# Reading a nanobody interface on an enoyl-CoA hydratase-related protein

The residue that gives this site its character is a tryptophan. It sits on a target helix with a leucine one turn away, and together they offer a binder a greasy surface. Close by runs a loop with several aspartates, so the same small area also carries negative charge. A good binder has to satisfy both.

The target is an enoyl-CoA hydratase-related protein from Actinomycetes, and the binder is a nanobody. Every structure here is a computed model, and every verdict on binding is a prediction drawn from such a model, not a measurement.

Target sequence: MQDLSAPELRRIRDTGGRVTLAVHDCRKPVIAAINGAAVGIGATMTLAMDARLLSTRARFGLAFGRLGIVPEAGSTWFLLRIVGMSKALDLVYRADVLDASATAEADLADAVHAPDDLLDSALKLTDAWTKGKSPVATALTRQMMRRNSALEHPRDAHRIDSPAMFYTSTGDDAEGVAAFTEKRDPKFRGRASELPEFYDEWLSR

Starting nanobody: EVQLVESGGGLVQAGESLRLSCAASGSLAAAREVGWYRQPPGKQREGVAAISKNGNTEYAESVKGRFAISKANAKNTVYLQMNSLRPEDTAVYYCKVRARFFEYWGQGTQVTVSS

Co-folded model of the target and the binder:
Amino acid sequence: MQDLSAPELRRIRDTGGRVTLAVHDCRKPVIAAINGAAVGIGATMTLAMDARLLSTRARFGLAFGRLGIVPEAGSTWFLLRIVGMSKALDLVYRADVLDASATAEADLADAVHAPDDLLDSALKLTDAWTKGKSPVATALTRQMMRRNSALEHPRDAHRIDSPAMFYTSTGDDAEGVAAFTEKRDPKFRGRASELPEFYDEWLSR
Amino acid sequence: EVQLVESGGGLVQAGESLRLSCAASGSLAAAREVGWYRQPPGKQREGVAAISKNGNTEYAESVKGRFAISKANAKNTVYLQMNSLRPEDTAVYYCKVRARFFEYWGQGTQVTVSS
């Protein structure tokens, strides 16, 4: 065990947190399809994702206490947002490795499928979330929902939402309205790789 | 995909009982609601009974007191006990499971009640 000065200790960042922050900052929805054991970073990375789909073979473990360590990868921020404080504390205090049904009962699994069905179910959810939707609006919405959840007052969220709403109203909105009225699939021109400058400012905070 | 397979249907006389079963290929632990629907001959599909994740049950008025829904998570199966059957209960009975992002239907099982 290294002896570190207090300034040095405060500068340490675990590698798992780089993964979860990258998932948090992703411009697209991210779905976990878990067909085996998810422990350590394999579990905590999925807490930053938008859904957790498990097969009946899956196991899910937040076993930090049994290893003599604290929860990693920013998971104390993500976990309680999924299951609430009381259940989050119970999960990390018990430090059990759960089977798929127990994971679902803990509200950490959004669905449990037979192993052969898992990938197709994940792709079906992908279609439900993204088919016929603006990539720009999806990217902005994902960050607005995630970051605004940490704001103290809805007026602060309103200040963030209004520029994004205006930006999208001058982009893909006309195509979206036309396609909806004509009962056809929309052809959005916006790309998640080409987002406005205020998006980058959100990520740098 | 979760596959739902109904069984227990058949032909019975009025006043008799049947127990329908619905076996799921996935886990019902993630289900928010499990229910039974029926489609009488020449009519639209209608709700019969539902059981929520919390165990709360709801029934159509026409079957209250005669039908009972239950769920066995360990067996991954939902049941519909149908007592005091009447000819108007004749229908194809469908199992439905609603999860957070998914809704699943069975293929149905025929129940026919003769007078």

Numbering simply counts along each chain, so it isn't a standard antibody scheme. The tryptophan is the target's Trp129, the leucine is Leu125, and the acidic loop includes Asp107 and Asp110. In the starting model, the nanobody's CDR3 covers the greasy patch with Phe101 and Phe102, while Arg100 pairs with Asp110. CDR1 lies along the target's Ser101 and the loop from Ala111 to His113, and Lys53 in CDR2 reaches Asp107.

## CDR1 and the tip of CDR3

The first variant is S27Y, in CDR1. Ser27 hydrogen-bonds to the target's Ser101, pairs backbone to backbone with Val112, and rests against Val112 as well. The S27Y variant is predicted to underperform the working design, which stays unchanged. The model finds no reliable placement for Tyr27, so there are no new contacts to read. Tyrosine's much larger side chain may simply be too big for a spot that serine fills.

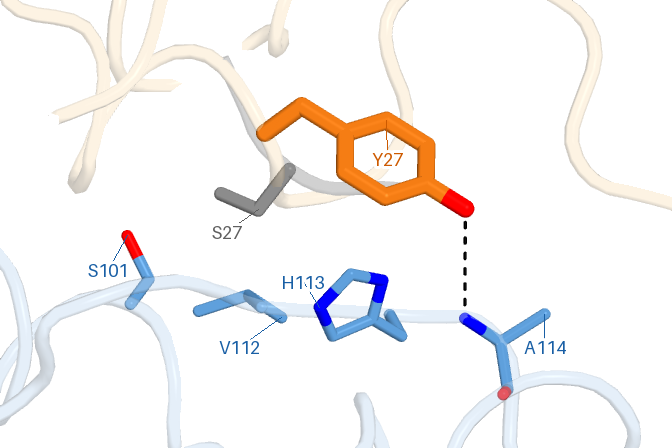
Close-up of S27Y with the target's Ser101, Val112, His113 and Ala114; the old side chain is gray, the new one orange and the target blue. Each close-up shows one of several predicted models, with close polar atoms joined by dashes; a bond that most other predictions lack is treated as absent in the text.

Next comes F101G, in CDR3. Phe101 lies against the target's Ala51, Asp110, Leu125 and Trp129, at the heart of the greasy patch. Predicted binding strength seems lower than for the working design, so Phe101 stays. The pose around Gly101 is not trustworthy, but glycine has no side chain to cover Leu125 and Trp129, which is probably the cost.

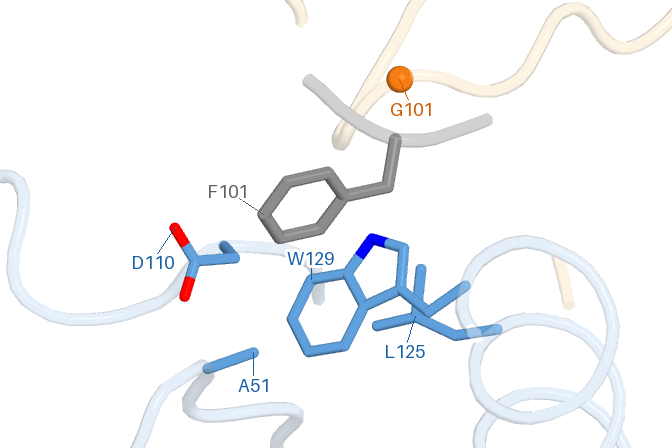
Close-up of F101G, laid onto the earlier design's pose, with the target's Ala51, Asp110, Leu125 and Trp129.

G26F moves back to CDR1. Gly26 comes only marginally close to the target's Val112, His113 and Ala114. As a variant of the working design, G26F is predicted to be a stronger binder of the target, and it is carried forward. Phe26 now lies against His113. Elsewhere, the nanobody's Val2 meets Asp117 and Lys53 hydrogen-bonds to the backbone of Ala104, while Glu1 loses its links to Ser121 and Lys124 and Ser27 loses its bond to Ser101. The likely gain is an aromatic surface where there was no side chain, though the other shifts blur the accounting.

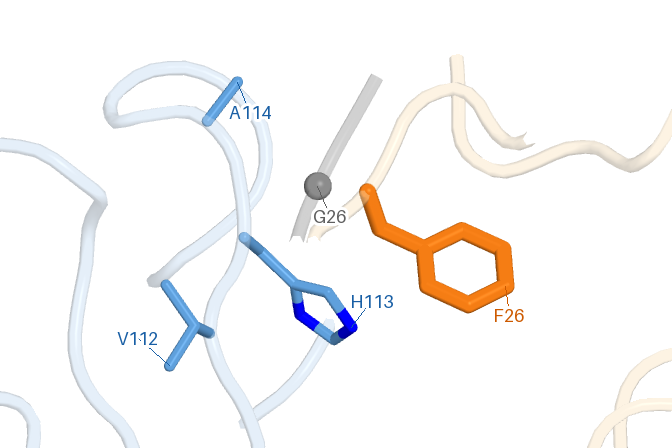
Close-up of G26F with the target's Val112, His113 and Ala114.

With Phe26 in place, S27W is tried next door. Ser27 now keeps its backbone pairing with the target's Val112 and its packing there. The S27W variant is predicted to bind the target far worse, and the working design stands. Trp27 has no dependable modelled position. Bulk is the plausible problem, as tryptophan is far larger than serine.

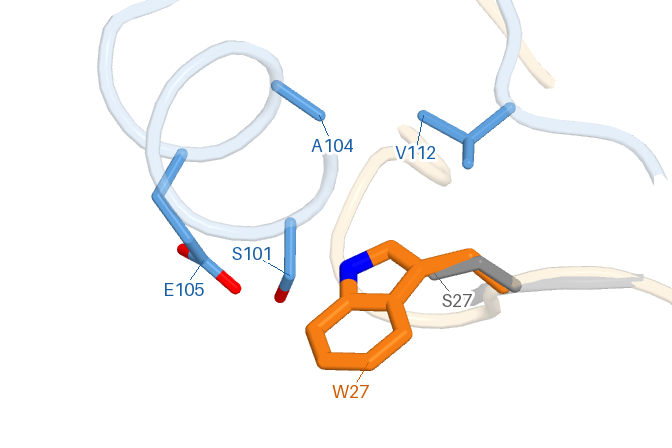
Close-up of S27W, laid onto the earlier design's pose, with the target's Ser101, Ala104, Glu105 and Val112.

## The acidic loop and the greasy patch

R100H tests the charged contact in CDR3. Arg100 forms a salt bridge with the target's Asp110. By prediction, the R100H variant is a much worse binder than the working design, so the arginine remains. The model can't place His100 reliably. Histidine is shorter than arginine and mostly uncharged at neutral pH, so it is probably a poor partner for an aspartate.

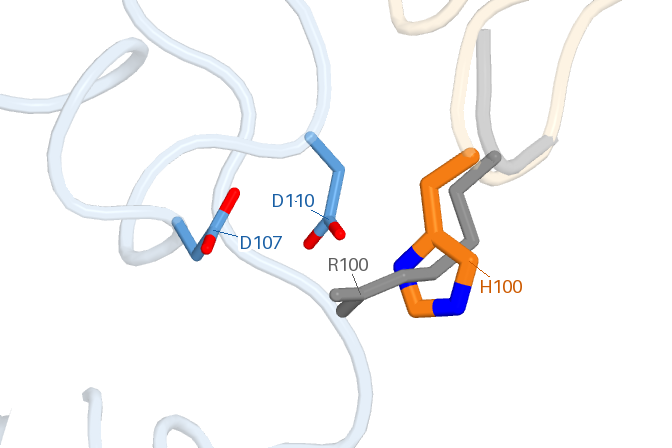
Close-up of R100H with the target's Asp107 and Asp110.

A30F, in CDR1, replaces a very small residue. Ala30 nestles against the target's Ala111. Following A30F, the complex is predicted to be far less stable, and Ala30 is kept. No usable pose emerges for Phe30. The contact it replaces is between two alanines, so a large ring may well ask for more room than this spot offers.

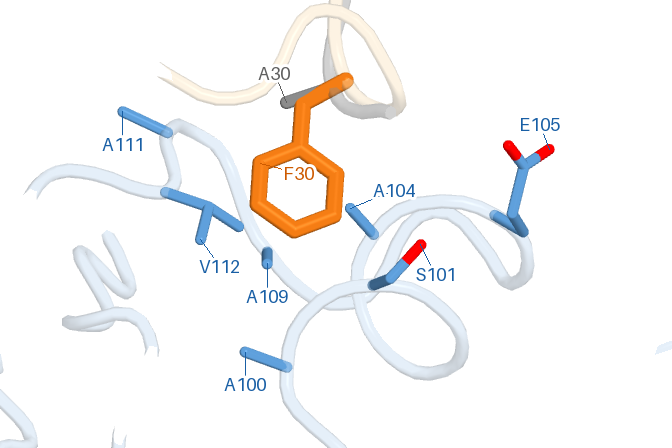
Close-up of A30F, laid onto the earlier design's pose, with the target's Ala100, Ser101, Ala104, Glu105, Ala109, Ala111 and Val112.

F101Y returns to the greasy patch, where Phe101 still covers the target's Ala51, Asp110, Leu125 and Trp129. The F101Y variant is predicted to underperform the working design by a wide margin, and it is dropped. The modelled position of Tyr101 can't be relied on. Tyrosine differs from phenylalanine by a single hydroxyl, so the likely fault is a polar group in greasy surroundings.

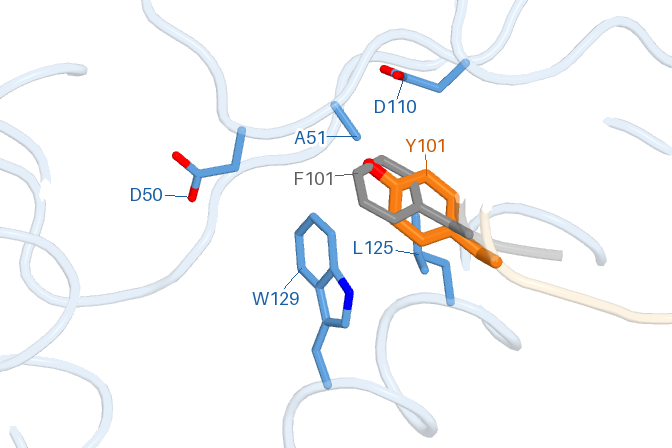
Close-up of F101Y with the target's Asp50, Ala51, Asp110, Leu125 and Trp129.

F101H puts a different ring in the same place, against the same four target residues. Predicted binding strength seems far lower than for the working design, which doesn't change. Again there is no pose worth interpreting. Histidine is smaller and more polar than phenylalanine, and that probably suits Leu125 and Trp129 poorly, even with Asp110 nearby.

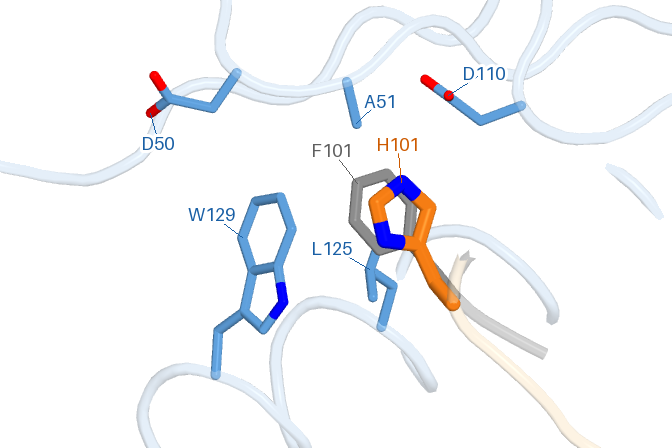
Close-up of F101H, laid onto the earlier design's pose, with the target's Asp50, Ala51, Asp110, Leu125 and Trp129.

F101L keeps the position greasy but gives up the ring. Phe101 has the same four neighbors as before. As a variant of the working design, F101L is predicted to be a stronger binder of the target, and it becomes the new working design. Leu101 touches Asp110, Leu125 and Trp129 but no longer Ala51. Val2 gains contact with the target's His113, while Lys53 loses its hydrogen bond to the backbone of Ala104. Fewer contacts with a better prediction suggests that a compact, greasy side chain suits the patch.

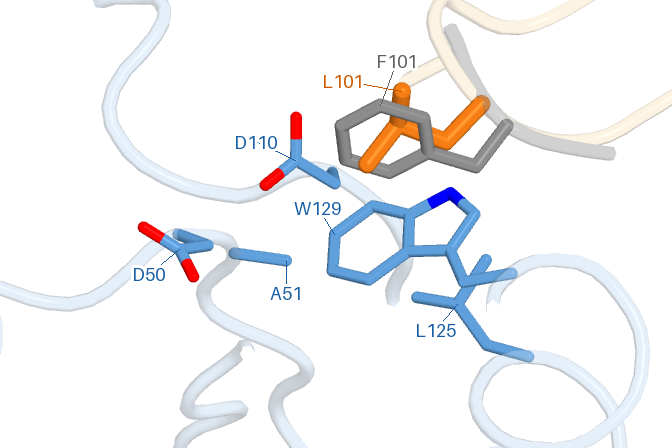
Close-up of F101L with the target's Asp50, Ala51, Asp110, Leu125 and Trp129.

## Around Asp107, and back to the patch

R32Y sits in CDR1, where Arg32 makes a salt bridge with the target's Asp107. The R32Y variant is predicted to bind the target worse, so Arg32 stays. Tyr32 has only a glancing contact with Asp107. The likely reason is the lost positive charge, since tyrosine can't replace a salt bridge.

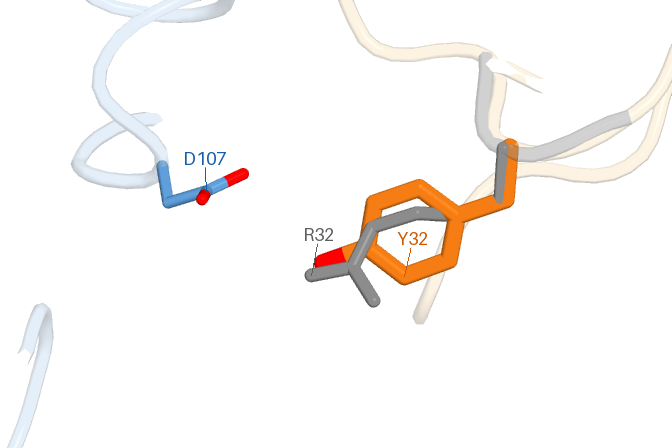
Close-up of R32Y with the target's Asp107.

L101W asks whether a larger greasy side chain would serve at the tip of CDR3. Leu101 rests on the target's Asp110, Leu125 and Trp129. By prediction, the L101W variant is a far worse binder than the working design, and leucine is retained. Trp101 doesn't settle into a believable position. It is greasy enough, so its size is the more likely trouble.

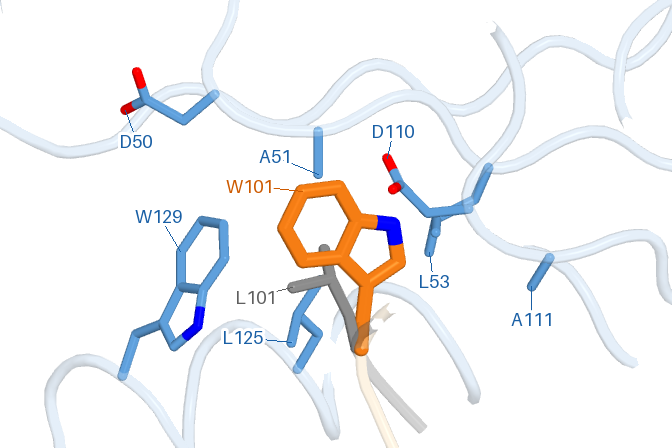
Close-up of L101W, laid onto the earlier design's pose, with the target's Asp50, Ala51, Leu53, Asp110, Ala111, Leu125 and Trp129.

K53R, in CDR2, swaps one positive charge for another. Lys53 forms a salt bridge with the target's Asp107. Following K53R, the complex is predicted to be more stable, and the substitution is carried forward. Arg53 keeps the salt bridge and adds a hydrogen bond to the backbone of Ala104. Arginine has more hydrogen-bonding groups than lysine, which probably helps it hold both partners.

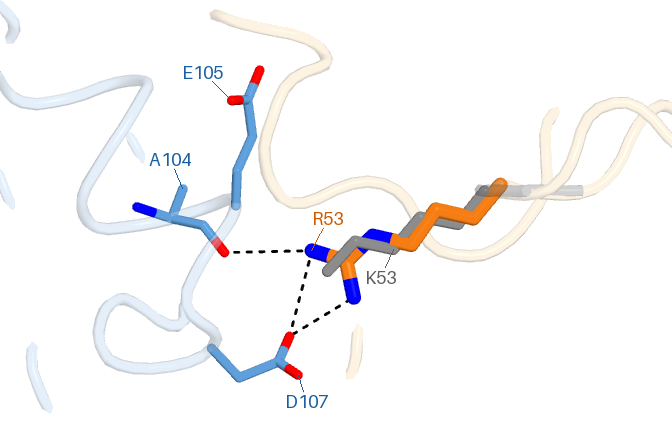
Close-up of K53R with the target's Ala104, Glu105 and Asp107.

A29L enlarges another small CDR1 residue. Ala29 lies against the target's Ser101. The A29L variant is predicted to underperform the working design badly, so the alanine remains. The model gives no firm location for Leu29. The extra bulk is a reasonable suspect, and leucine has nothing polar to offer a serine.

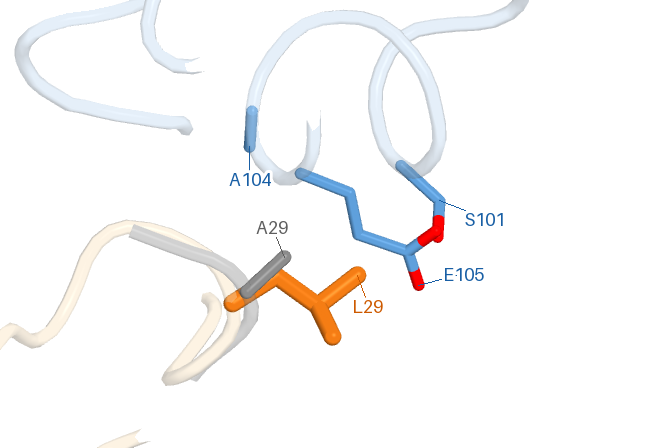
Close-up of A29L with the target's Ser101, Ala104 and Glu105.

L101F puts phenylalanine back at the tip of CDR3, now with Arg53 present. Leu101 touches the target's Asp110, Leu125 and Trp129. Predicted binding strength seems lower than for the working design, and Leu101 stays. Phe101 regains Ala51 on top of the other three, and the nanobody's Ala30 meets Ala111. The contacts therefore don't explain the drop. At most, they show that touching more residues is no guarantee of a better prediction.

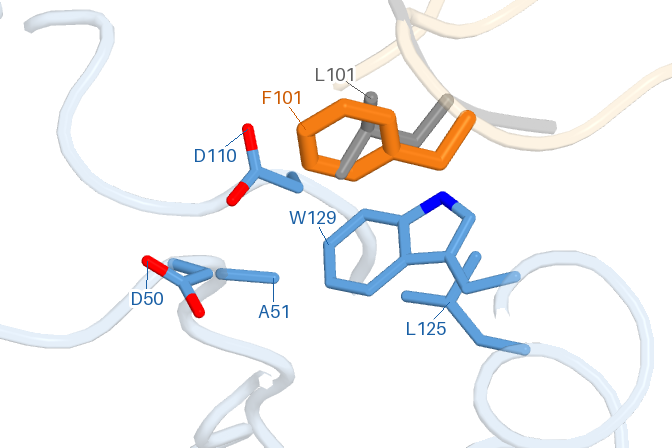
Close-up of L101F with the target's Asp50, Ala51, Asp110, Leu125 and Trp129.

## CDR1 and CDR3 in the updated design

S27Y gets another test, this time beside Phe26. Ser27 pairs backbone to backbone with the target's Val112 and packs against it. As a variant of the working design, S27Y is predicted to be a much weaker binder of the target, and it is not adopted. Tyr27 has no pose to trust here either. Size again looks like the simplest explanation.

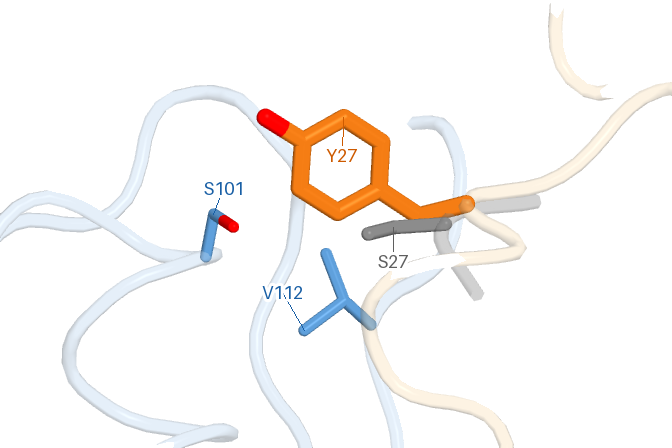
Close-up of S27Y with the target's Ser101 and Val112.

R100T removes the charge from Arg100. That arginine forms a salt bridge with the target's Asp110 and hydrogen-bonds to the backbone of Asp107, although it also sits near a like charge, the target's Arg52. The R100T variant is predicted to bind the target far worse, so Arg100 is kept. Thr100 makes only slight contact with Asp110. Relief from Arg52 evidently doesn't make up for what is lost, most likely the charge pairing.

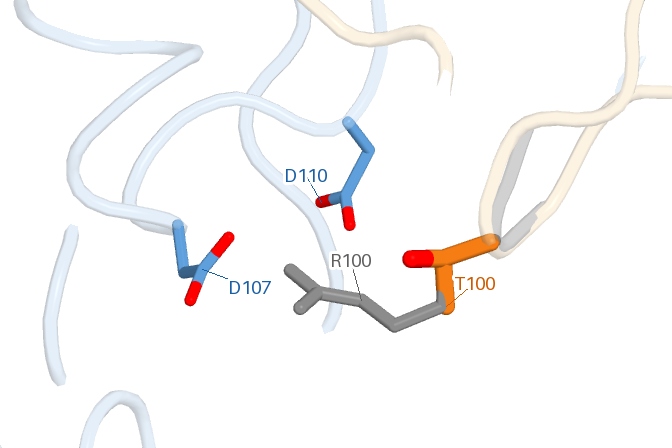
Close-up of R100T with the target's Asp107 and Asp110.

F102M trades a ring for a flexible chain. Phe102 packs against the target's Leu53, Ala111, His113 and Leu125. By prediction, the F102M variant is a far worse binder than the working design, which stays put. Met102 only skims Leu53, Ala111, His113 and Ser121. Methionine is greasy too, so the missing ingredient is probably the broad aromatic face.

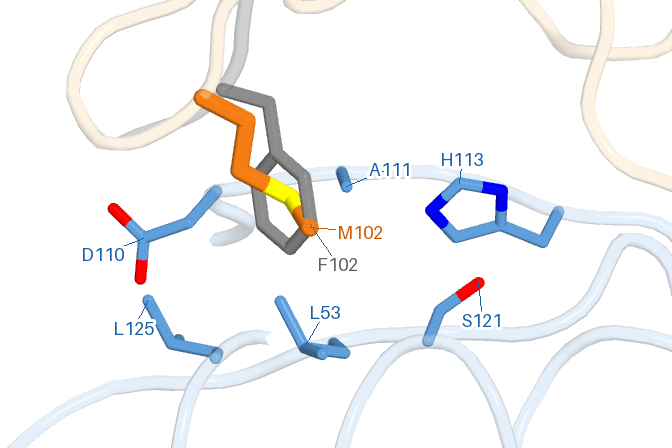
Close-up of F102M with the target's Leu53, Asp110, Ala111, His113, Ser121 and Leu125.

F26T replaces the CDR1 phenylalanine, which lies against the target's His113. Following F26T, the complex is predicted to be far less stable, and Phe26 remains. Thr26 does form hydrogen bonds, to His113 and to the backbone of Val112. The nanobody's Ala30, Arg53 and Ala99 also gain packing, on Val112, Glu105 and Ala111. Against that, Val2 lets go of His113, Ala29 of Ser101, and Tyr104 loses its hydrogen bond to His113. The lost aromatic surface probably matters more than the new polar contacts.

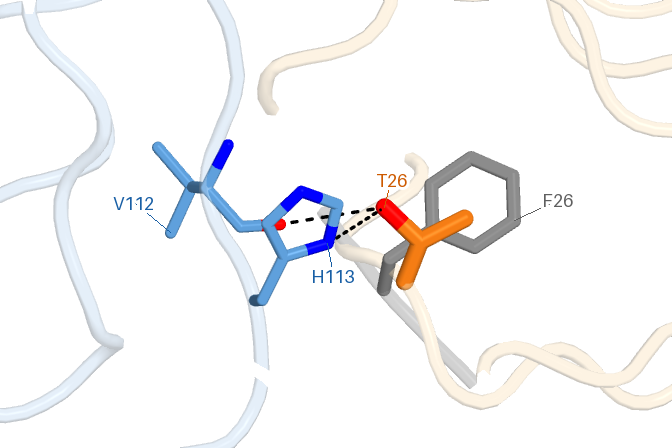
Close-up of F26T with the target's Val112 and His113.

The best design overall therefore carries G26F, F101L and K53R, and it is predicted to bind far better than the starting nanobody.

Final nanobody: EVQLVESGGGLVQAGESLRLSCAASFSLAAAREVGWYRQPPGKQREGVAAISRNGNTEYAESVKGRFAISKANAKNTVYLQMNSLRPEDTAVYYCKVRARLFEYWGQGTQVTVSS

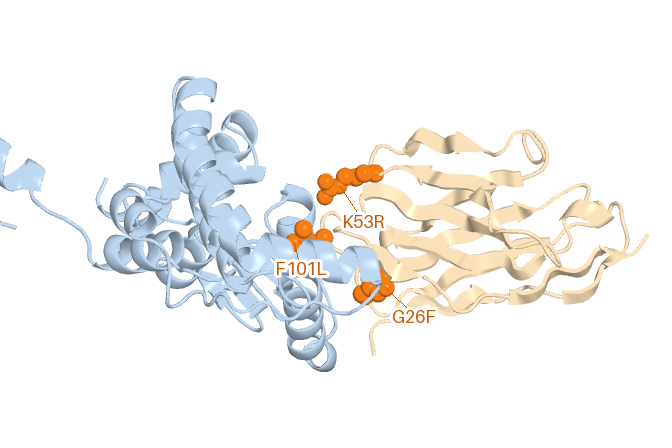
The whole final complex, with the target pale blue, the binder pale orange, and the side chains that differ from the start shown as orange spheres.

## What this target wants from a binder

The predictions favor a binder that matches the site's two characters separately. For the greasy patch at Leu125 and Trp129, they favor leucine at position 101. Phenylalanine is second best, while glycine, tyrosine, histidine and tryptophan all fare poorly, which points to a side chain that is greasy but compact. Next to it, position 102 favors phenylalanine over methionine.

For the aspartates, they favor arginine. Arg100 serves Asp110, and neither histidine nor threonine replaces it. Arg32 and Arg53 both pair with Asp107, and at position 53 arginine is predicted to do better than lysine.

Along CDR1, they favor an aromatic residue at position 26, facing His113, over both glycine and threonine. Contacts elsewhere shift with each of those changes, so the ring may not deserve all the credit. Its neighbors should stay small: Ser27, Ala29 and Ala30 each fare worse with every larger residue tried, though Ala29 and Ala30 were each tested only once.

What to avoid, then, is polarity against Trp129, bulk in CDR1 beyond position 26, and any loss of positive charge facing Asp107 and Asp110. Contact counting also deserves caution, because Leu101 is predicted to beat Phe101 while touching fewer target residues. Whether any of this holds in a real binding experiment is unknown.